# Fitting a nanobody to a FliG C-terminal domain

A tyrosine is the lone aromatic residue in this largely helical site, which otherwise mixes small aliphatic side chains with aspartates, arginines and a few other polar groups. The target is an Undibacterium protein containing a C-terminal domain of the flagellar motor switch protein FliG, and the binder is a 120-residue nanobody. All structures and binding effects here are computed, not measured.

Target sequence: MTEIVIDTGAKPVQDTSNLIDIGPFFDRFGAAKMAVLMSTDPVVQAILRDVQVRKWIDLSRQDVADSLTYITTKVPALTPEIVANVIHLPVEESENMALKKLYFS

Starting nanobody: QVQLQESGGGSVQAGGSLRLSCVASGSDFEIYKMDWYRQAPGKQRELVAGITPFGRPDYGDFVKGRFTISRDNAKNTVYLQMDSLKPEDTAVYYCAASRSFFGRSAPEYWGHGTQVTVSS

Numbering runs sequentially along each chain, without any antibody scheme. Each trial edits the nanobody and is compared with the reference, the best design so far, beginning with the starting sequence.

## Trial 1

With valine in place of Ile31 and asparagine in place of Arg56, the variant is predicted to be a far worse binder than the reference. Ile31 normally rests on the target's Val43, while Arg56 lies against its Gln62 and forms a salt bridge with its Asp66. Asparagine is short and neutral, so I suspect the missing charge pair. However, the variant has no reliable pose, and either edit could be responsible.

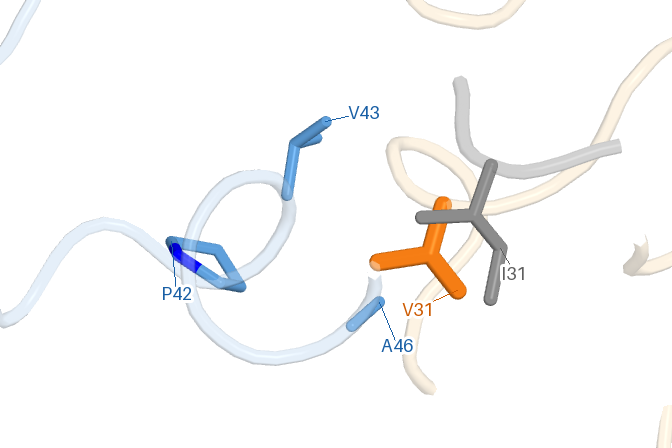
Valine in place of Ile31 near target Pro42, Val43 and Ala46, with the old side chain gray, the new one orange and target residues blue. Throughout, dashed lines are the polar contacts of just the one model drawn; only those that persist from model to model count as bonds in the text.

## Trial 2

With isoleucine in place of Pro53 and glutamate in place of Asp58, computed affinity declines relative to the reference. Neither original residue holds a steady contact. Ile53 now grazes the target's Val43, Glu58 makes no lasting contact, and the binder's Phe101 loses its packing against that valine. The exchange may be a poor one, though the edits cannot be separated.

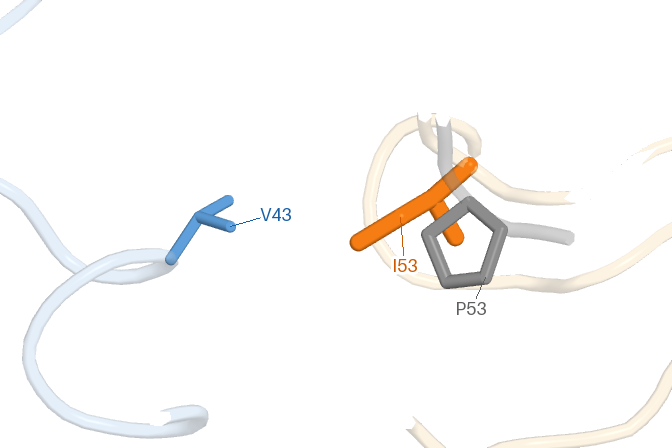
Isoleucine in place of Pro53, beside target Val43.

## Trial 3

I read lysine in place of Glu30, with glutamate in place of Ala106, as a non-event for predicted binding, so the reference stays. Lys30 leans on the target's Val43 just as the glutamate does, and position 106 remains out of contact. Tolerance of a charge reversal suggests that this contact uses the hydrocarbon stem common to both side chains.

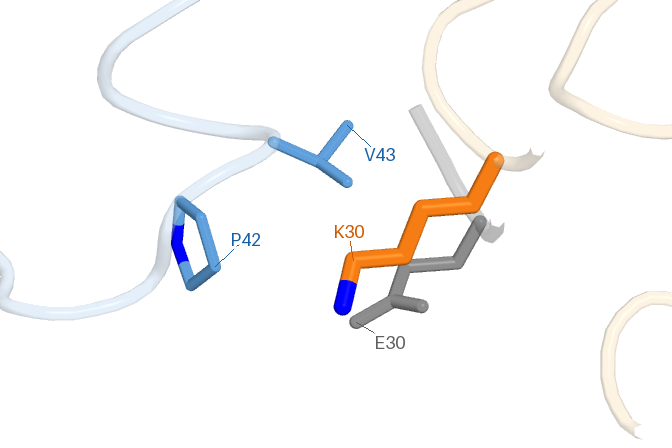
Lysine in place of Glu30, near target Pro42 and Val43.

## Trial 4

With leucine in place of Ile31 and tyrosine in place of Phe101, the modelled variant is a far worse binder, and it cannot be placed with confidence. In the reference, Phe101 in CDR3 covers the target's Val43, Ala46 and Ile47, and its backbone hydrogen-bonds to Asp50. A hydroxyl could be costly on so nonpolar a patch, but leucine's different branching may also disturb position 31's contact with Val43.

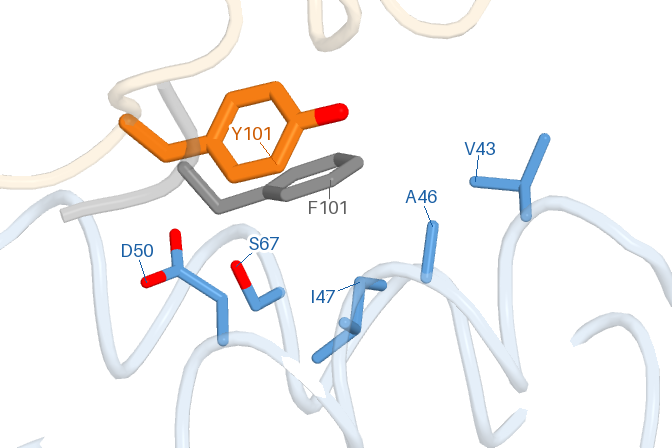
Tyrosine in place of Phe101, laid onto the earlier pose among target Val43, Ala46, Ile47, Asp50 and Ser67.

## Trial 5

With arginine in place of Lys33, computed affinity improves over the reference. Neither side chain at this CDR1 position touches the target steadily, and both are positive, so the contacts do not explain the gain. Arg33 is carried forward.

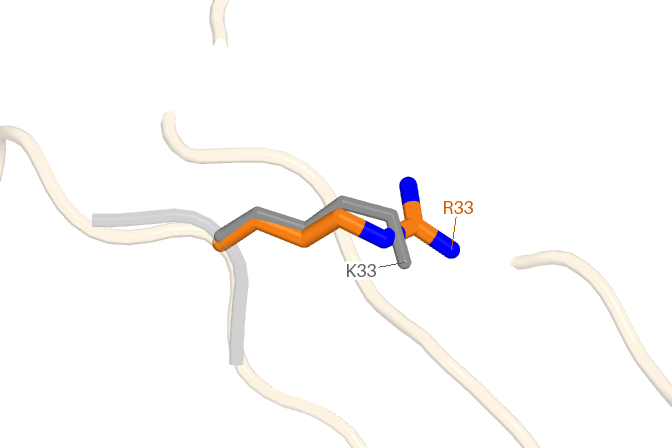
Arginine in place of Lys33, with no target residue close enough to be drawn.

## Trial 6

Valine in place of Glu30, together with glutamate in place of Asp58, is a predicted gain for binding. The pose shifts, and the binder's Ser100 picks up a hydrogen bond to the target's Arg54. Val30 only brushes the target's Val43, where the glutamate packs against it, and Glu58 remains out of contact. The benefit may come from the repositioning, but neither edit can claim it alone. Both enter the reference.

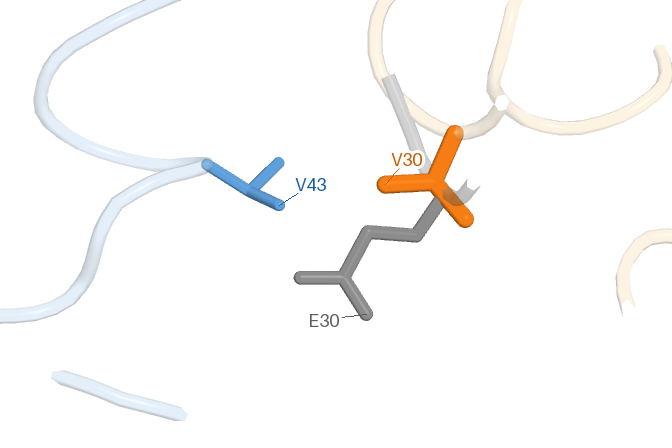
Valine in place of Glu30, beside target Val43.

## Trial 7

With proline in place of Tyr32 and isoleucine in place of Pro53, the variant is expected to bind the target better than the reference. Position 32 makes no steady contact before or after, and Ile53 just grazes the target's Val43. The interesting movement is nearby: the binder's Val30 settles onto the target's Val43 and Ala46, while Ile31 leaves Ala46.

Proline restricts the backbone and may reshape CDR1, though that is an inference from a paired change. Both edits are kept. Ile53 also appears in the losing pair of trial 2, so context evidently matters.

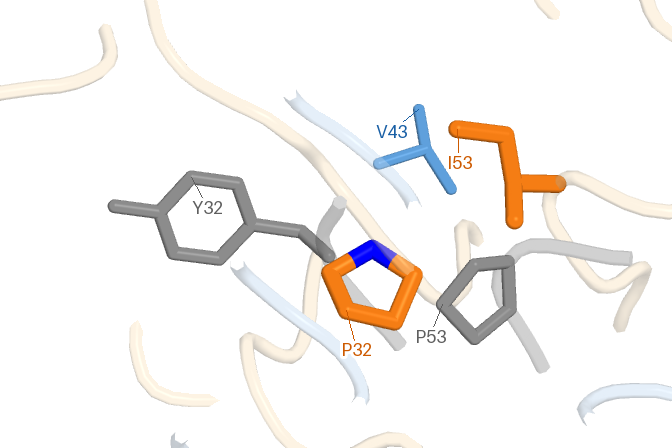
Isoleucine in place of Pro53 and proline in place of Tyr32, with target Val43.

## Trial 8

With lysine in place of Val30 and valine in place of Ile31, modelled affinity falls below the reference. Val30 by now sits against the target's Pro42, Val43 and Ala46, and lysine holds none of them. Position 31 is out of contact either way. Lysine is tolerated in trial 3, but here it displaces a well-seated hydrophobic residue, which is the likelier cause of the loss.

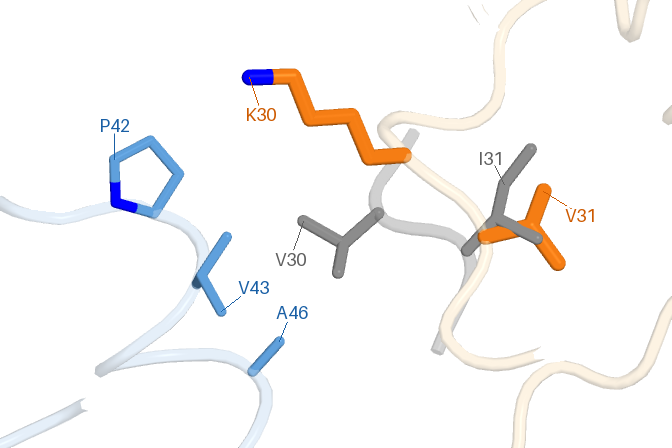
Lysine in place of Val30 and valine in place of Ile31, near target Pro42, Val43 and Ala46.

## Trial 9

Leucine in place of Phe101 is, by prediction, a large loss for binding. Leucine still touches the target's Ala46 and Asp50, but gives up Val43, Ile47 and the backbone hydrogen bond to Asp50. The binder's Phe102 also lets go of the target's Val51 and Val64, and Val30 loses Ala46. Closer packing of Ile53 on Val43 does not compensate. This single edit shows that hydrophobicity is insufficient here; the broad ring probably both spans the patch and steadies its neighbours.

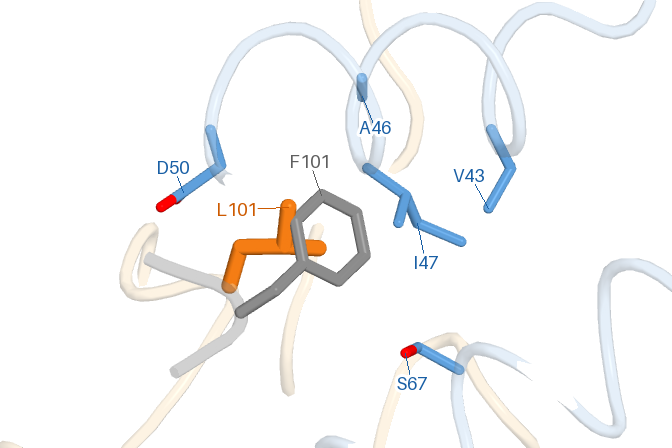
Leucine in place of Phe101, among target Val43, Ala46, Ile47, Asp50 and Ser67.

## Trial 10

With valine in place of Ile53 and methionine in place of Phe54, the variant is predicted to be a far worse binder. The binder's Phe54, in CDR2, reaches across the target's Val43, Ile47, Asp66, Ser67 and Tyr70, whereas methionine retains only Ser67 and Tyr70. Val53 moves onto Val43, but Phe101 loses that contact and Val30 leaves Ala46. A flexible chain seems a poor substitute for the flat ring, although the valine may share the blame.

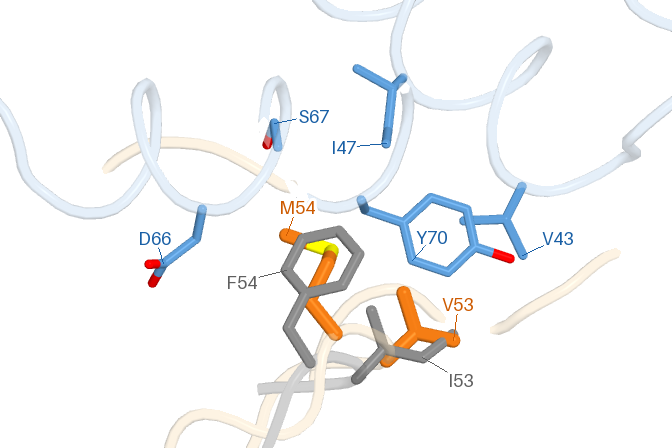
Methionine in place of Phe54 and valine in place of Ile53, with target Val43, Ile47, Asp66, Ser67 and Tyr70.

## Trial 11

With glutamate in place of Val30 and aspartate in place of Glu108, computed affinity drops relative to the reference. Glu30 merely skims the target's Val43 and abandons Pro42 and Ala46, even as Ile53 packs closer on Val43. Position 108 has no steady contact in either form, so I favor the explanation that a carboxylate suits this nonpolar spot poorly.

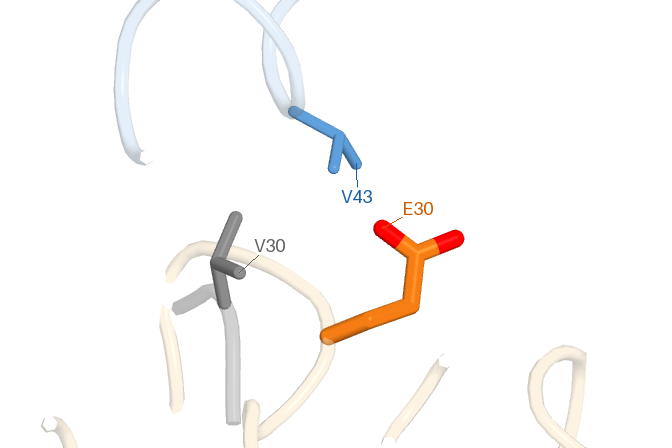
Glutamate in place of Val30 beside target Val43, with the old binder laid onto the new pose.

## Trial 12

I read leucine in place of Ser100, with glutamine in place of Gly103, as a loss for predicted binding. Position 100 has only glancing contact with the target's Asp50 and Arg54, before and after. Gln103 hydrogen-bonds to Arg54, but the glycine's backbone bond to the target's Asp63 disappears, and new packing of Phe102 on the target's Ile47 does not rescue it. Glycine may permit a loop shape that glutamine resists, though neither edit is isolated.

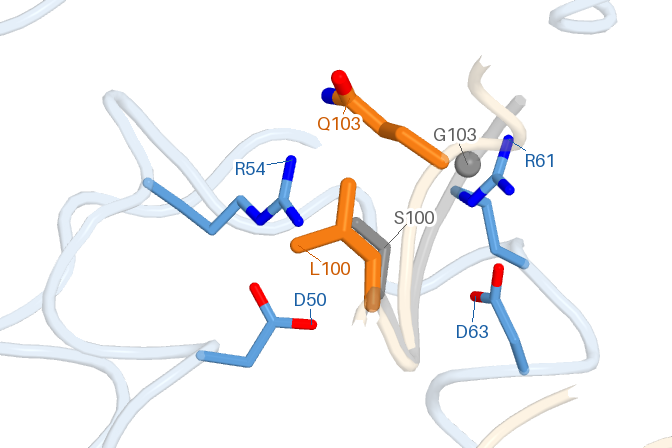
Glutamine in place of Gly103 and leucine in place of Ser100, with target Asp50, Arg54, Arg61 and Asp63 and the old binder laid onto the new pose.

## Trial 13

With valine in place of Ile53, the variant is expected to be a worse binder than the reference. The shorter side chain loses the light touch on the target's Val43. Reach may matter, but valine does meet Val43 in trial 10, so that explanation is incomplete. The smaller loss here suggests that methionine contributes to that trial's larger one.

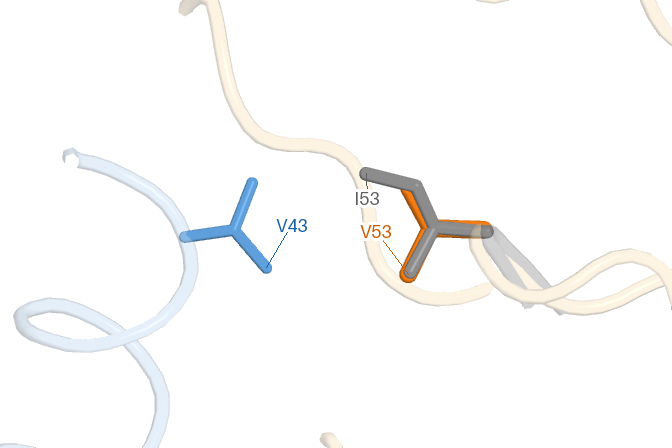
Valine in place of Ile53, near target Val43.

## Trial 14

With glutamate in place of Val30 and proline in place of Ala106, modelled affinity declines. Glu30 again trades packing on the target's Pro42, Val43 and Ala46 for a faint touch on Val43. Ile53 closes on that valine while the binder's Phe54 loses it, and position 106 stays out of contact. A similar loss with a different partner edit strengthens the case against glutamate at position 30.

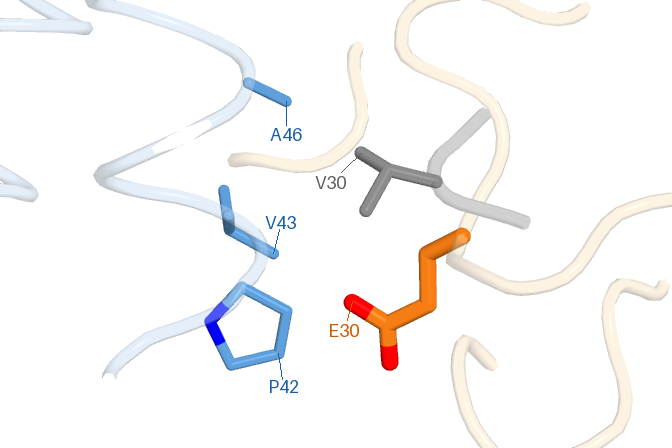
Glutamate in place of Val30, near target Pro42, Val43 and Ala46.

## Trial 15

Glutamine in place of Arg56, with aspartate in place of Phe102, is a severe predicted loss that leaves no dependable pose. In the reference, Phe102 nestles among the target's Asp50, Val51, Arg54, Asp63, Val64 and Ser67. Aspartate would remove the ring from the valines and bring negative charge near the target's own aspartates. Glutamine, meanwhile, cannot form the salt bridge to the target's Asp66. Either change could be damaging.

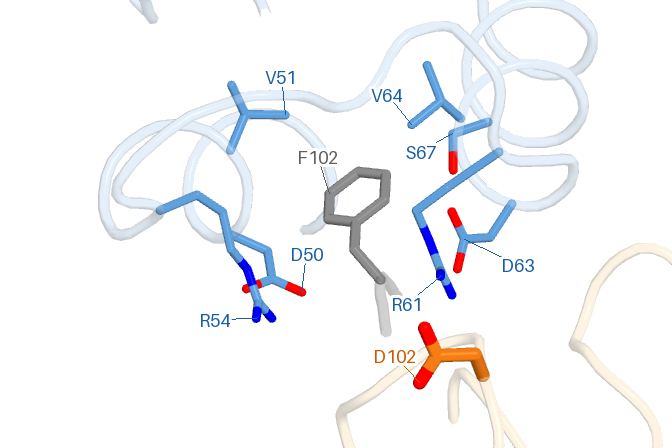
Aspartate in place of Phe102, laid onto the earlier pose among target Asp50, Val51, Arg54, Arg61, Asp63, Val64 and Ser67.

## Trial 16

With leucine in place of Phe101 and isoleucine in place of Phe102, the computed variant is a far worse binder. Both backbones hydrogen-bond to the target's Asp50, but Leu101 packs only against Ile47, and Ile102 keeps none of its predecessor's packing. Val30 also comes off the target's Val43 and Ala46, although Ile53 moves onto Val43. Hydrogen bonds apparently cannot replace the aromatic surface. Since Leu101 is already costly alone, isoleucine's share is uncertain.

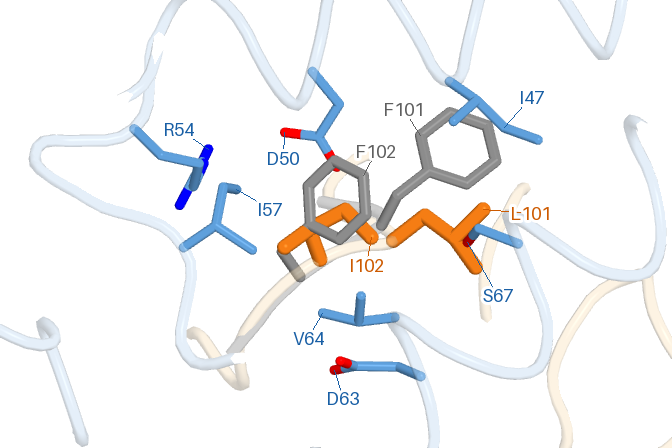
Isoleucine in place of Phe102 and leucine in place of Phe101, with target Ile47, Asp50, Arg54, Asp63, Val64 and Ser67 and the old binder laid onto the new pose.

## The resulting design

The overall best is the design from trial 7, carrying Val30, Pro32, Arg33, Ile53 and Glu58. It is predicted to bind far better than the start, with a confidently modelled interface.

Final nanobody: QVQLQESGGGSVQAGGSLRLSCVASGSDFVIPRMDWYRQAPGKQRELVAGITIFGRPEYGDFVKGRFTISRDNAKNTVYLQMDSLKPEDTAVYYCAASRSFFGRSAPEYWGHGTQVTVSS

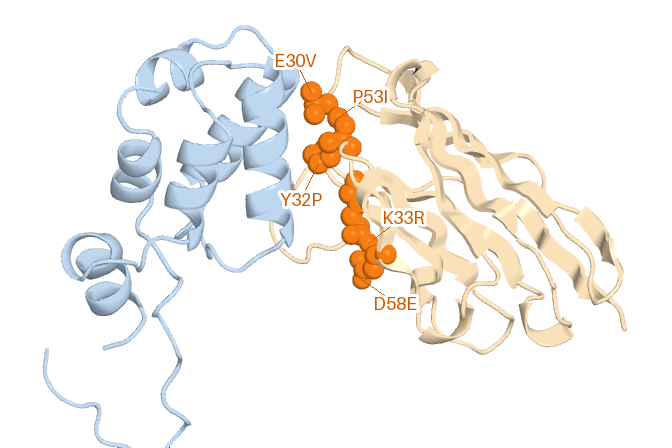
The whole final complex, with the target pale blue, the binder pale orange and side chains that differ from the start as orange spheres.

## What this target wants

The predictions favor an aromatic core: binder Phe101 over the target's Val43, Ala46 and Ile47, Phe102 against Val51 and Val64, and Phe54 spanning Val43 to Tyr70. The evidence is cleanest for Phe101, since the other rings change only in paired edits. Beside this core, the models favor keeping the binder's Arg56 for its salt bridge to the target's Asp66, and Gly103 for its backbone bond to Asp63.

At the rim, they favor a compact hydrophobic residue at binder position 30, against the target's Pro42, Val43 and Ala46. Isoleucine does better than valine at 53, and arginine better than lysine at 33, while Pro32 and Glu58 have support only in combination. They disfavor shrinking or polarizing the rings, neutralizing position 56, and returning charge to position 30 once valine is seated there.